Substitutions in a minibinder against a PPOX class F420-dependent oxidoreductase

The starting design is a 65-residue helical minibinder that rests mainly on its third helix. Its target is a TIGR03668 family PPOX class F420-dependent oxidoreductase from a Nitrospinota bacterium. All structures and binding effects described here are predicted by computation, not measured in a laboratory.

Target sequence: MTAPLLPDDAWRFVTRARVARLATASRDAAPHVVPVVFAVVDGKIYVPVDGKQKKDIERLKRLDNIRENAQVSFLVDHYEDDWAKLGFVLIFGSATIIHAEADAAAYEKAAELLREKYAQYRGPITLHAWMIEITLHRAASWGAMGEEEPQK

Starting design: SEYLKQLIAIEKEAKETGDYKKGIKEAEALKKKIEKAYAKSGSEEDLLSILYAKTIIARLKRLAQ

Folding the sequences together gives this model.
């Protein structure tokens, strides 16, 4: 019935990306899409919940959507003018939330990668003790996964 | 928060005793209480607590299978 969710080159395409688009929807299917930073750990995707240092009403809407409807989509893409090099990975999954205290092993792996990947989390921004965990159910990839050298 | 501490304790006891059904019942009841609080407060902490209750319930149901 099912093949592996993503081949290695598609996973590398995802992990190299620095920004993805996270789509959530309310119970009434009202869509919400925002850019997110993320880390990939053990086949799952971790999206930080920003700290109290920022006002982000879109964060509250995203969390409220997840409460009403755990289904999410997660998109990474590459655009450039040479259309032979376009590609994307579209992931369908469900979102849950974990906490640094209760889920220390998973949280600390994700937090370490987030601090390595994004300078802002090494300071000035404090990683929130909560984190969104996305479990993948289905994925699609299309186009060039970056096996070739990027143009420029 | 107080809700987070209670949810952690519910899951810990369920795992230690193996009584996953009891843990699910307790987490569901607490989730309903937090939902009532969230309806009044609209606070992010209450919302996160509801979400964590759902995480715990899902994990306990998987263990109970």
């Amino acid at each position: 019935m099912t093949a592996p969710l993503l081949p290695d080159d598609a996973w590398r395409f995802v992990t190299r990306a620095r920004v993805a688009r996270l789509a959530t929807a309310s119970r009434d299917a009202a869509p919400h899409v925002v850019p997110v930073v993320f880390a990939v750990v053990d086949g799952k995707i971790y999206v930080p919940v920003d700290g109290k240092q920022k006002k982000d009403i879109e964060r509250l809407k995203r969390l409220d959507n997840i409460r009403e409807n755990a289904q999410v989509s997660f998109l990474v893409d590459h655009y450039e003018d040479d259309w032979a090099k376009l590609g994307f990975v579209l992931i369908f999954g469900s979102a849950t939330i974990i906490h640094a205290e209760a889920d220390a092993a998973a949280y600390e792996k994700a937090a370490e990668l987030l601090r390595e990947k994004y300078a802002q989390y090494r300071g000035p921004i404090t990683l929130h003790a909560w984190m969104i965990e996305i479990t993948l159910h289905r994925a699609a990839s299309w186009g060039a996964m970056g096996e070739e050298e990027p143009q420029k | 928060s107080e809700y987070l501490k209670q949810l952690i304790a519910i899951e810990k006891e369920a795992k230690e005793t193996g009584d996953y059904k009891k843990g699910i019942k307790e987490a569901e009841a607490l989730k309903k209480k937090i939902e009532k609080a969230y309806a009044k407060s609209g606070s992010e902490e209450d919302l996160l607590s509801i979400l964590y209750a759902k995480t715990i319930i899902a994990r306990l149901k998987r263990l109970a299978q």

Binder helix 3 lies across a target helix bearing R59, L60, L63, D64, I66 and R67, and across strands bearing I97 and W130. Binder helix 1 reaches target H99, W130 and the loop at E101 and A102, while Y38 in binder helix 2 hydrogen-bonds to target D64. Each round makes substitutions in the binder and is compared with the baseline, the best design up to that point.

Round 1. L48G removes a helix 3 side chain that packs against target L63, I97 and W130. Predicted binding is weaker. Glycine only grazes target I97 and W130, so it probably leaves a gap in a hydrophobic patch, and it also tends to loosen helices.

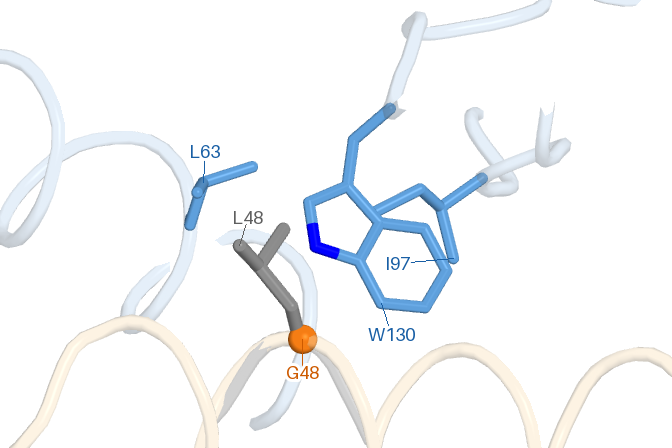
L48G beside target L63, I97 and W130, with the old side chain gray, the new one orange and target residues blue. Each close-up shows one of several predicted models, with close polar atoms joined by dashes; a bond that most other predictions lack is treated as absent in the text.

Round 2. L4F replaces the helix 1 leucine that rests on target H99 and W130. Predicted affinity is essentially unchanged, and leucine stays. The ring keeps both contacts and also reaches target A102, which suggests room for a larger hydrophobic group but little reward for it.

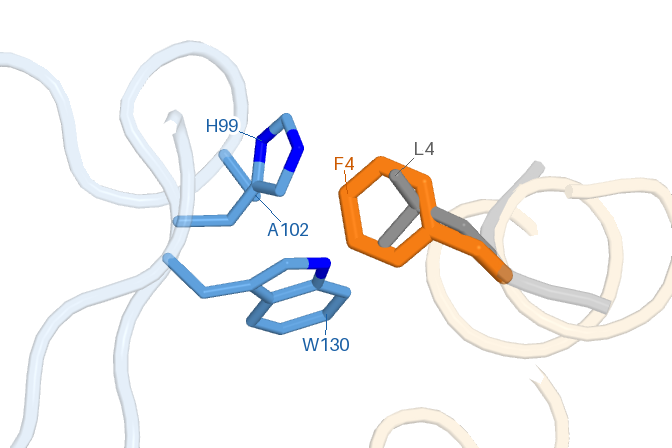
L4F with target H99, A102 and W130.

Round 3. E45F and L51M come together in helix 3, where E45 only brushes target W130 and L51 sits against target L63, I66, R67 and I97. The pair gives a predicted loss. F45 finds no lasting partner, M51 keeps the leucine's neighbors, and binder E44 gains contact with target L63. These contacts do not explain the loss, and this round cannot assign it to either substitution.

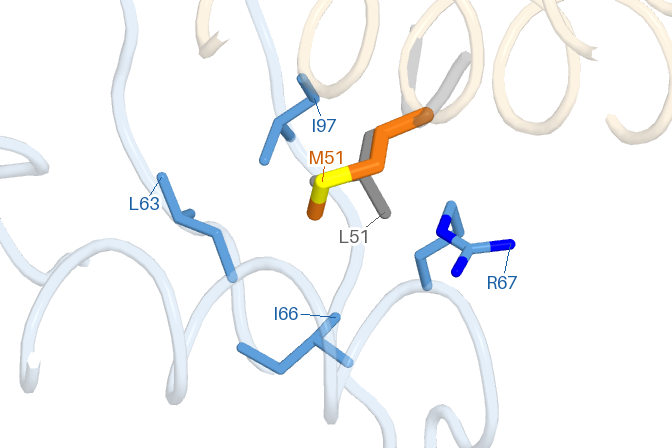
L51M with target L63, I66, R67 and I97.

Round 4. S49L and A58K change two helix 3 residues that have no consistent contact with the target. Predicted affinity increases, and both enter the baseline. L49 packs against target W130, K58 hydrogen-bonds to target S94, and binder T55 now lies against target T96. The longer side chains probably extend the interface over the strands, though their separate contributions are unknown.

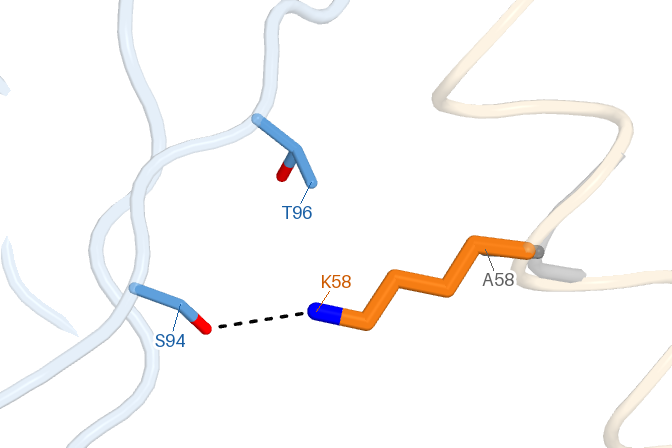
A58K with target S94 and T96.

Round 5. T55S takes a methyl group from the helix 3 threonine that touches target T96 and hydrogen-bonds to the backbone of target I97. This is predicted to destabilize the complex. Serine hardly reaches either residue, and binder Y52 and K58 lose their contacts with target I98 and S94, respectively. The methyl likely supplies packing and holds the hydroxyl in position.

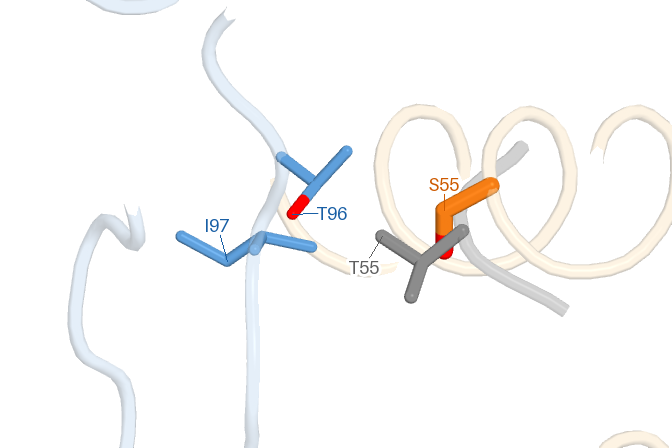
T55S with target T96 and I97.

Round 6. L47D puts an acid in place of the helix 3 leucine lying against target L63, D64 and R67. Predicted binding is much weaker. Aspartate forms a salt bridge with target R67 but sits near the like charge of target D64, and binder L51 loses touch with target L63. Lost nonpolar packing is a likely cause, perhaps worsened by repulsion.

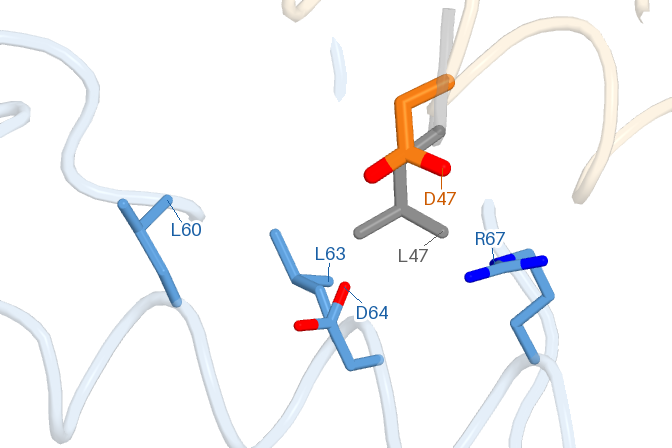
L47D with target L60, L63, D64 and R67.

Round 7. L4N and Y38E alter helices 1 and 2. In the baseline, L4 contacts target H99 and W130, while Y38 only skims target D64 and R67. Predicted affinity falls sharply. N4 retains only target W130, and E38 pairs with target R67 while approaching negatively charged target D64. Binder I50, Y52 and K58 also lose contacts. Reduced packing and charge repulsion could each contribute, but neither substitution is tested alone.

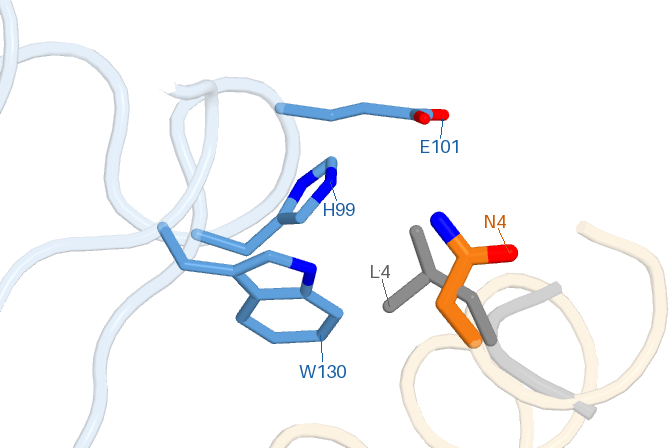
L4N with target H99, E101 and W130.

Round 8. L47E places a longer acid where leucine meets target L63, D64 and R67. The predicted loss is large. Like aspartate, glutamate bridges to target R67, comes close to target D64 and costs binder L51 its contact with target L63. Binder Y52 gains a hydrogen bond to target D103 but leaves target I98. Extra reach apparently cannot make up for the missing hydrophobic surface.

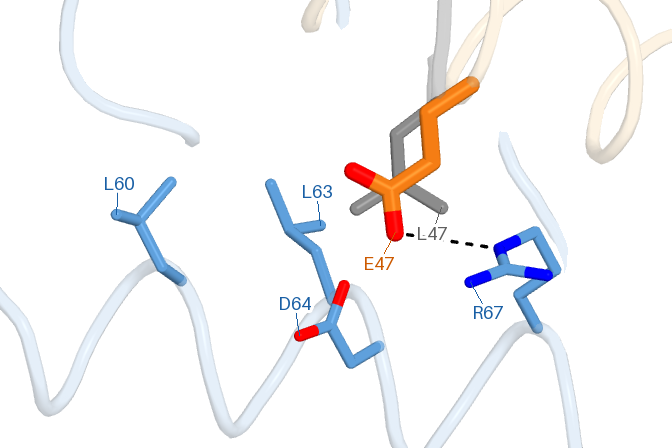
L47E with target L60, L63, D64 and R67.

Round 9. E44Y replaces the helix 3 glutamate that forms a salt bridge with target R59 and leans on target L60 and L63. Predicted affinity is lower. Tyrosine packs against target V49, R59, L60 and L63 and hydrogen-bonds to that arginine. The charge pair seems to be worth more here than the broader contact of a neutral ring.

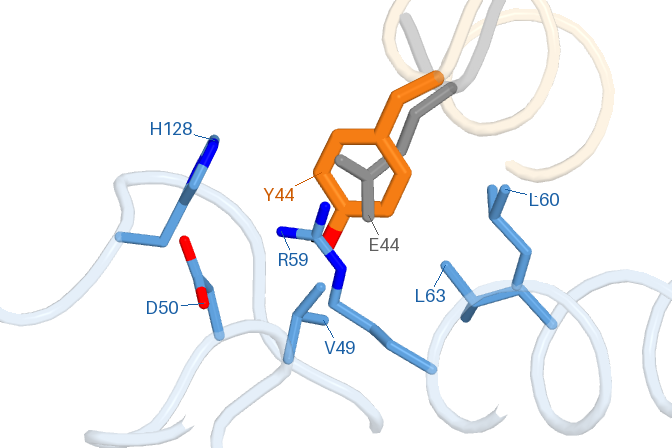
E44Y with target V49, R59, L60 and L63.

Round 10. L51M now comes alone, at the leucine surrounded by target L63, I66, R67 and I97. Predicted binding weakens, so this substitution is unfavorable even without E45F. Methionine touches the same residues, leaving no explanation in the contacts. Branched leucine may fit the space more snugly than a flexible, unbranched chain.

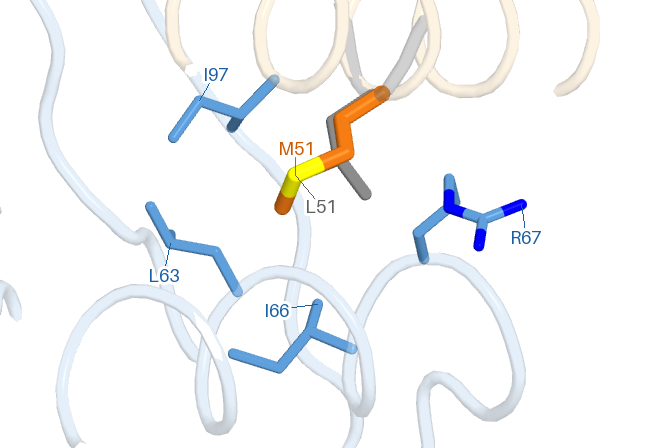
L51M with target L63, I66, R67 and I97.

Round 11. L47H sets a polar ring in place of the leucine beside target L63, D64 and R67. Predicted affinity decreases steeply. Histidine keeps those neighbors and hydrogen-bonds to target D64 and R67, and binder Y52 gains a bond to target D103. Yet binder L51 again separates from target L63. Since this happens without an acid, leucine's shape and nonpolar character probably matter beyond simply avoiding repulsion.

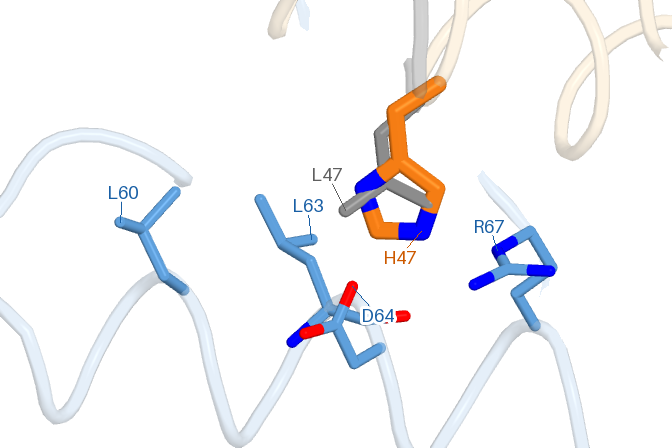
L47H with target L60, L63, D64 and R67.

Round 12. Y52E exchanges the helix 3 ring that covers target I97, I98, A102 and W130 for an acid. The result is a predicted loss. Glutamate still touches target W130 and bonds to the backbone of target H99, but lies near the like charge of target D103. Binder E44 gains packing with target R59, while binder L4, T55 and K58 each lose a contact. Removing the ring and adding negative charge probably both unsettle this region.

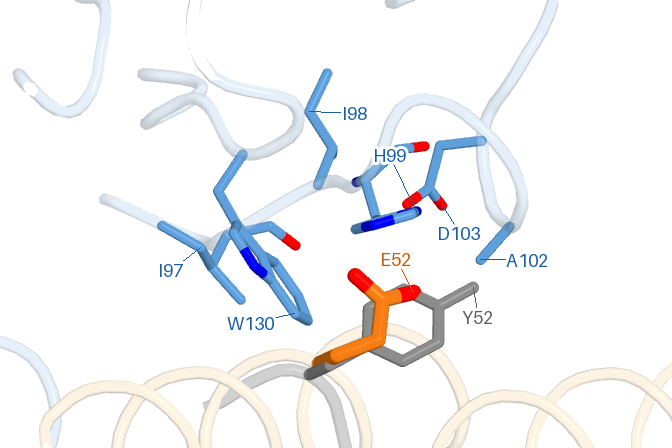
Y52E with target I97, I98, H99, A102, D103 and W130.

Round 13. L4H and L47R replace the leucine on target H99 and W130 and the leucine on target L63, D64 and R67. Predicted binding is far weaker. The variant has no reliable modelled placement, so its contacts cannot be read. The earlier results at binder position 47 make arginine a suspect, but the two effects cannot be separated.

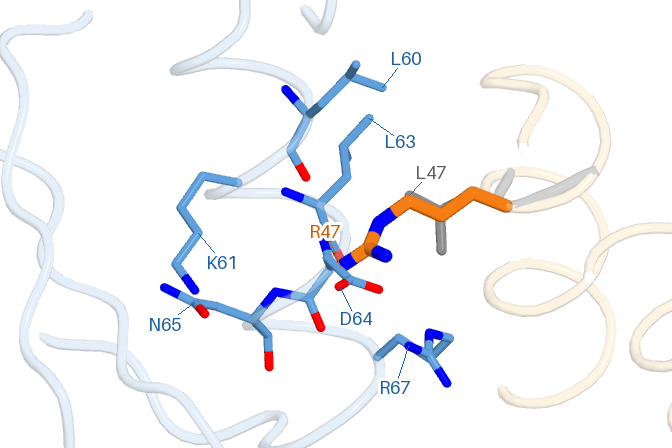
L47R, with the variant laid onto the earlier design's pose, near target L60, L63, D64 and R67.

Round 14. K54W replaces the helix 3 lysine that hydrogen-bonds to the backbone of target R67. Predicted affinity decreases. Tryptophan makes only glancing contact with that arginine, and binder K58 loses its bond to target S94. The rigid ring seems unable to stand in for a flexible donor that can reach the backbone.

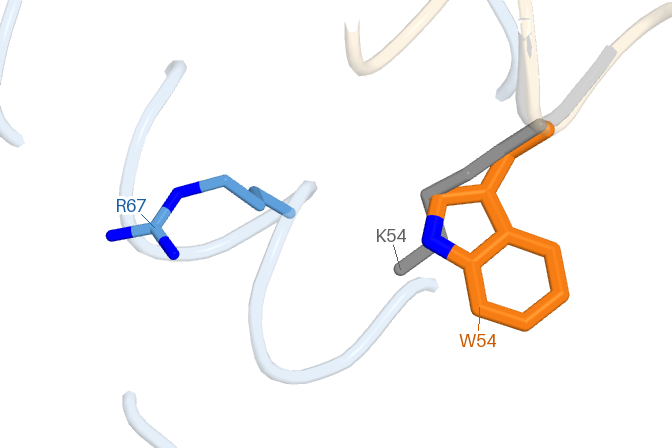
K54W with target R67.

Round 15. L47W brings a large aromatic group to the leucine's place against target L63, D64 and R67. It is predicted to destabilize the complex severely. The binder's position is too uncertain to assign contacts. Hydrophobicity alone appears insufficient, and the ring may be too bulky to lie against the target helix.

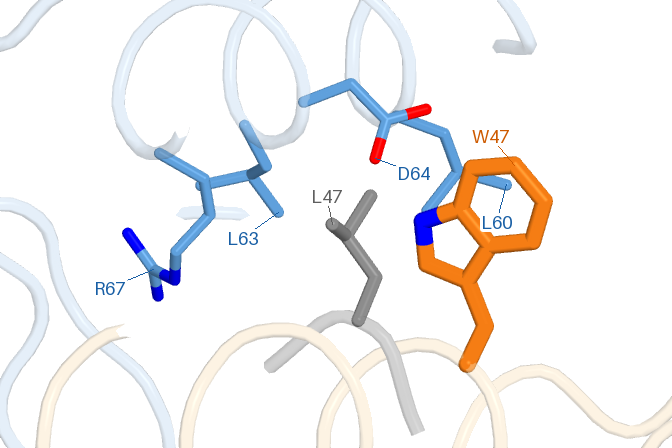
L47W with target L60, L63, D64 and R67.

Round 16. L48V shortens the side chain that spans target L63, I97 and W130. Predicted affinity is lower. Valine retains target I97 and W130 but misses L63, and the bond from binder K58 to target S94 disappears. As with glycine, the likely problem is too little reach to connect the target's helix and strands.

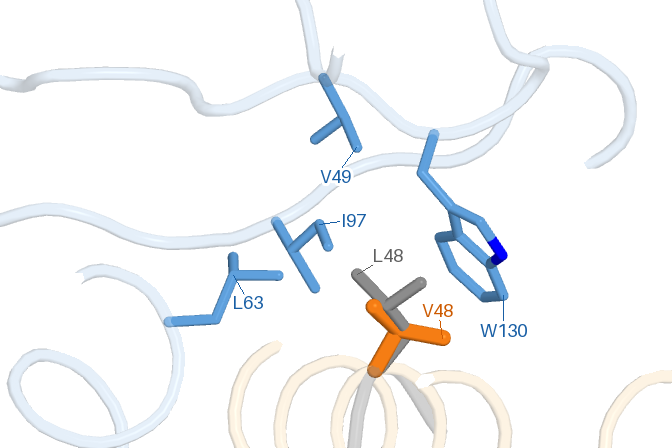
L48V with target V49, L63, I97 and W130.

Round 17. Y52F removes the hydroxyl from the ring lying on target I97, I98, A102 and W130. Predicted binding is stronger, and F52 joins the baseline. Phenylalanine packs against only target A102 and W130, so added contact does not explain the gain. The tyrosine has no hydrogen bond to the target in the preceding baseline, and dropping its hydroxyl may spare the cost of shielding a polar group from water.

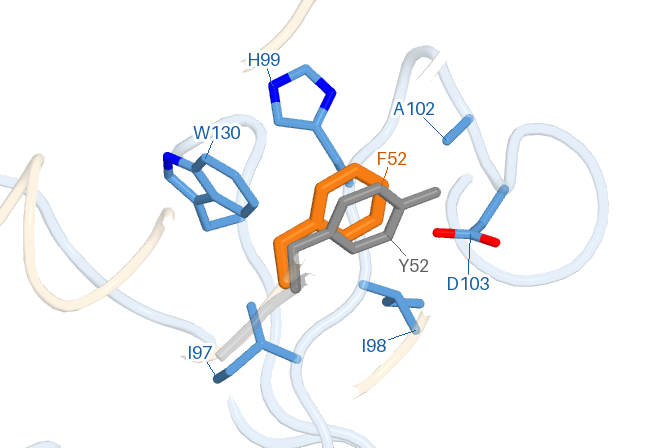
Y52F with target I97, I98, H99, A102, D103 and W130.

Round 18. K54Q puts a neutral amide in place of the lysine bonded to the backbone of target R67. This yields a predicted gain, and Q54 is kept. Glutamine preserves the backbone bond and also packs against the arginine. It probably benefits from donating that bond without bringing a positive charge close to another.

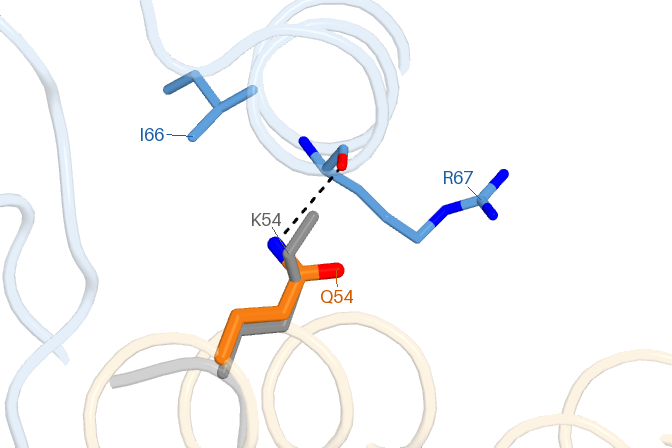
K54Q with target I66 and R67.

The best design overall carries S49L, Y52F, K54Q and A58K. Its predicted binding is much stronger than that of the starting design, and its interface is modelled with confidence.

Final design: SEYLKQLIAIEKEAKETGDYKKGIKEAEALKKKIEKAYAKSGSEEDLLLILFAQTIIKRLKRLAQ

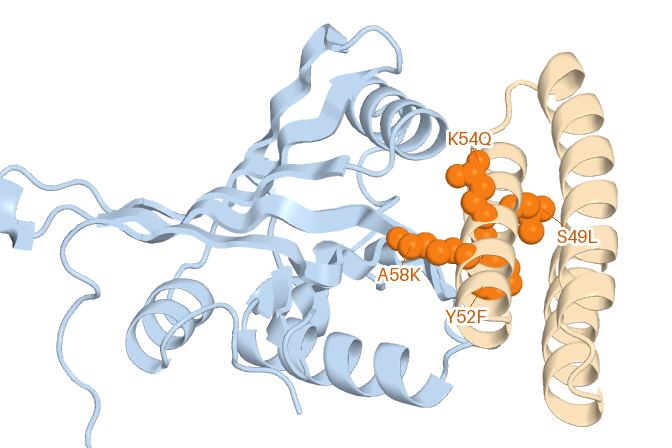
The whole final complex, with the target pale blue, the binder pale orange and side chains that differ from the start as orange spheres.

For this target, the predictions favor a core of binder leucines at 47, 48 and 51, covering target L63, I66, R67, I97 and W130. Position 47 is especially sensitive, with large predicted losses for acids, histidine and tryptophan. Leucine is also preferred to smaller residues at 48 and to methionine at 51. Near target A102 and W130, the predictions favor a nonpolar ring at binder position 52, while leucine and phenylalanine serve about equally at binder position 4.

Around that core, they favor binder E44 for its salt bridge to target R59, and binder Q54 and T55 for their bonds to the backbone of target R67 and I97, respectively. Binder L49 and K58 are favored as a pair, reaching target W130 and S94. The changes to avoid are acids near target D64 or D103, a bulky ring at binder position 54, and trading well-fitted leucine packing for extra hydrogen bonds or salt bridges.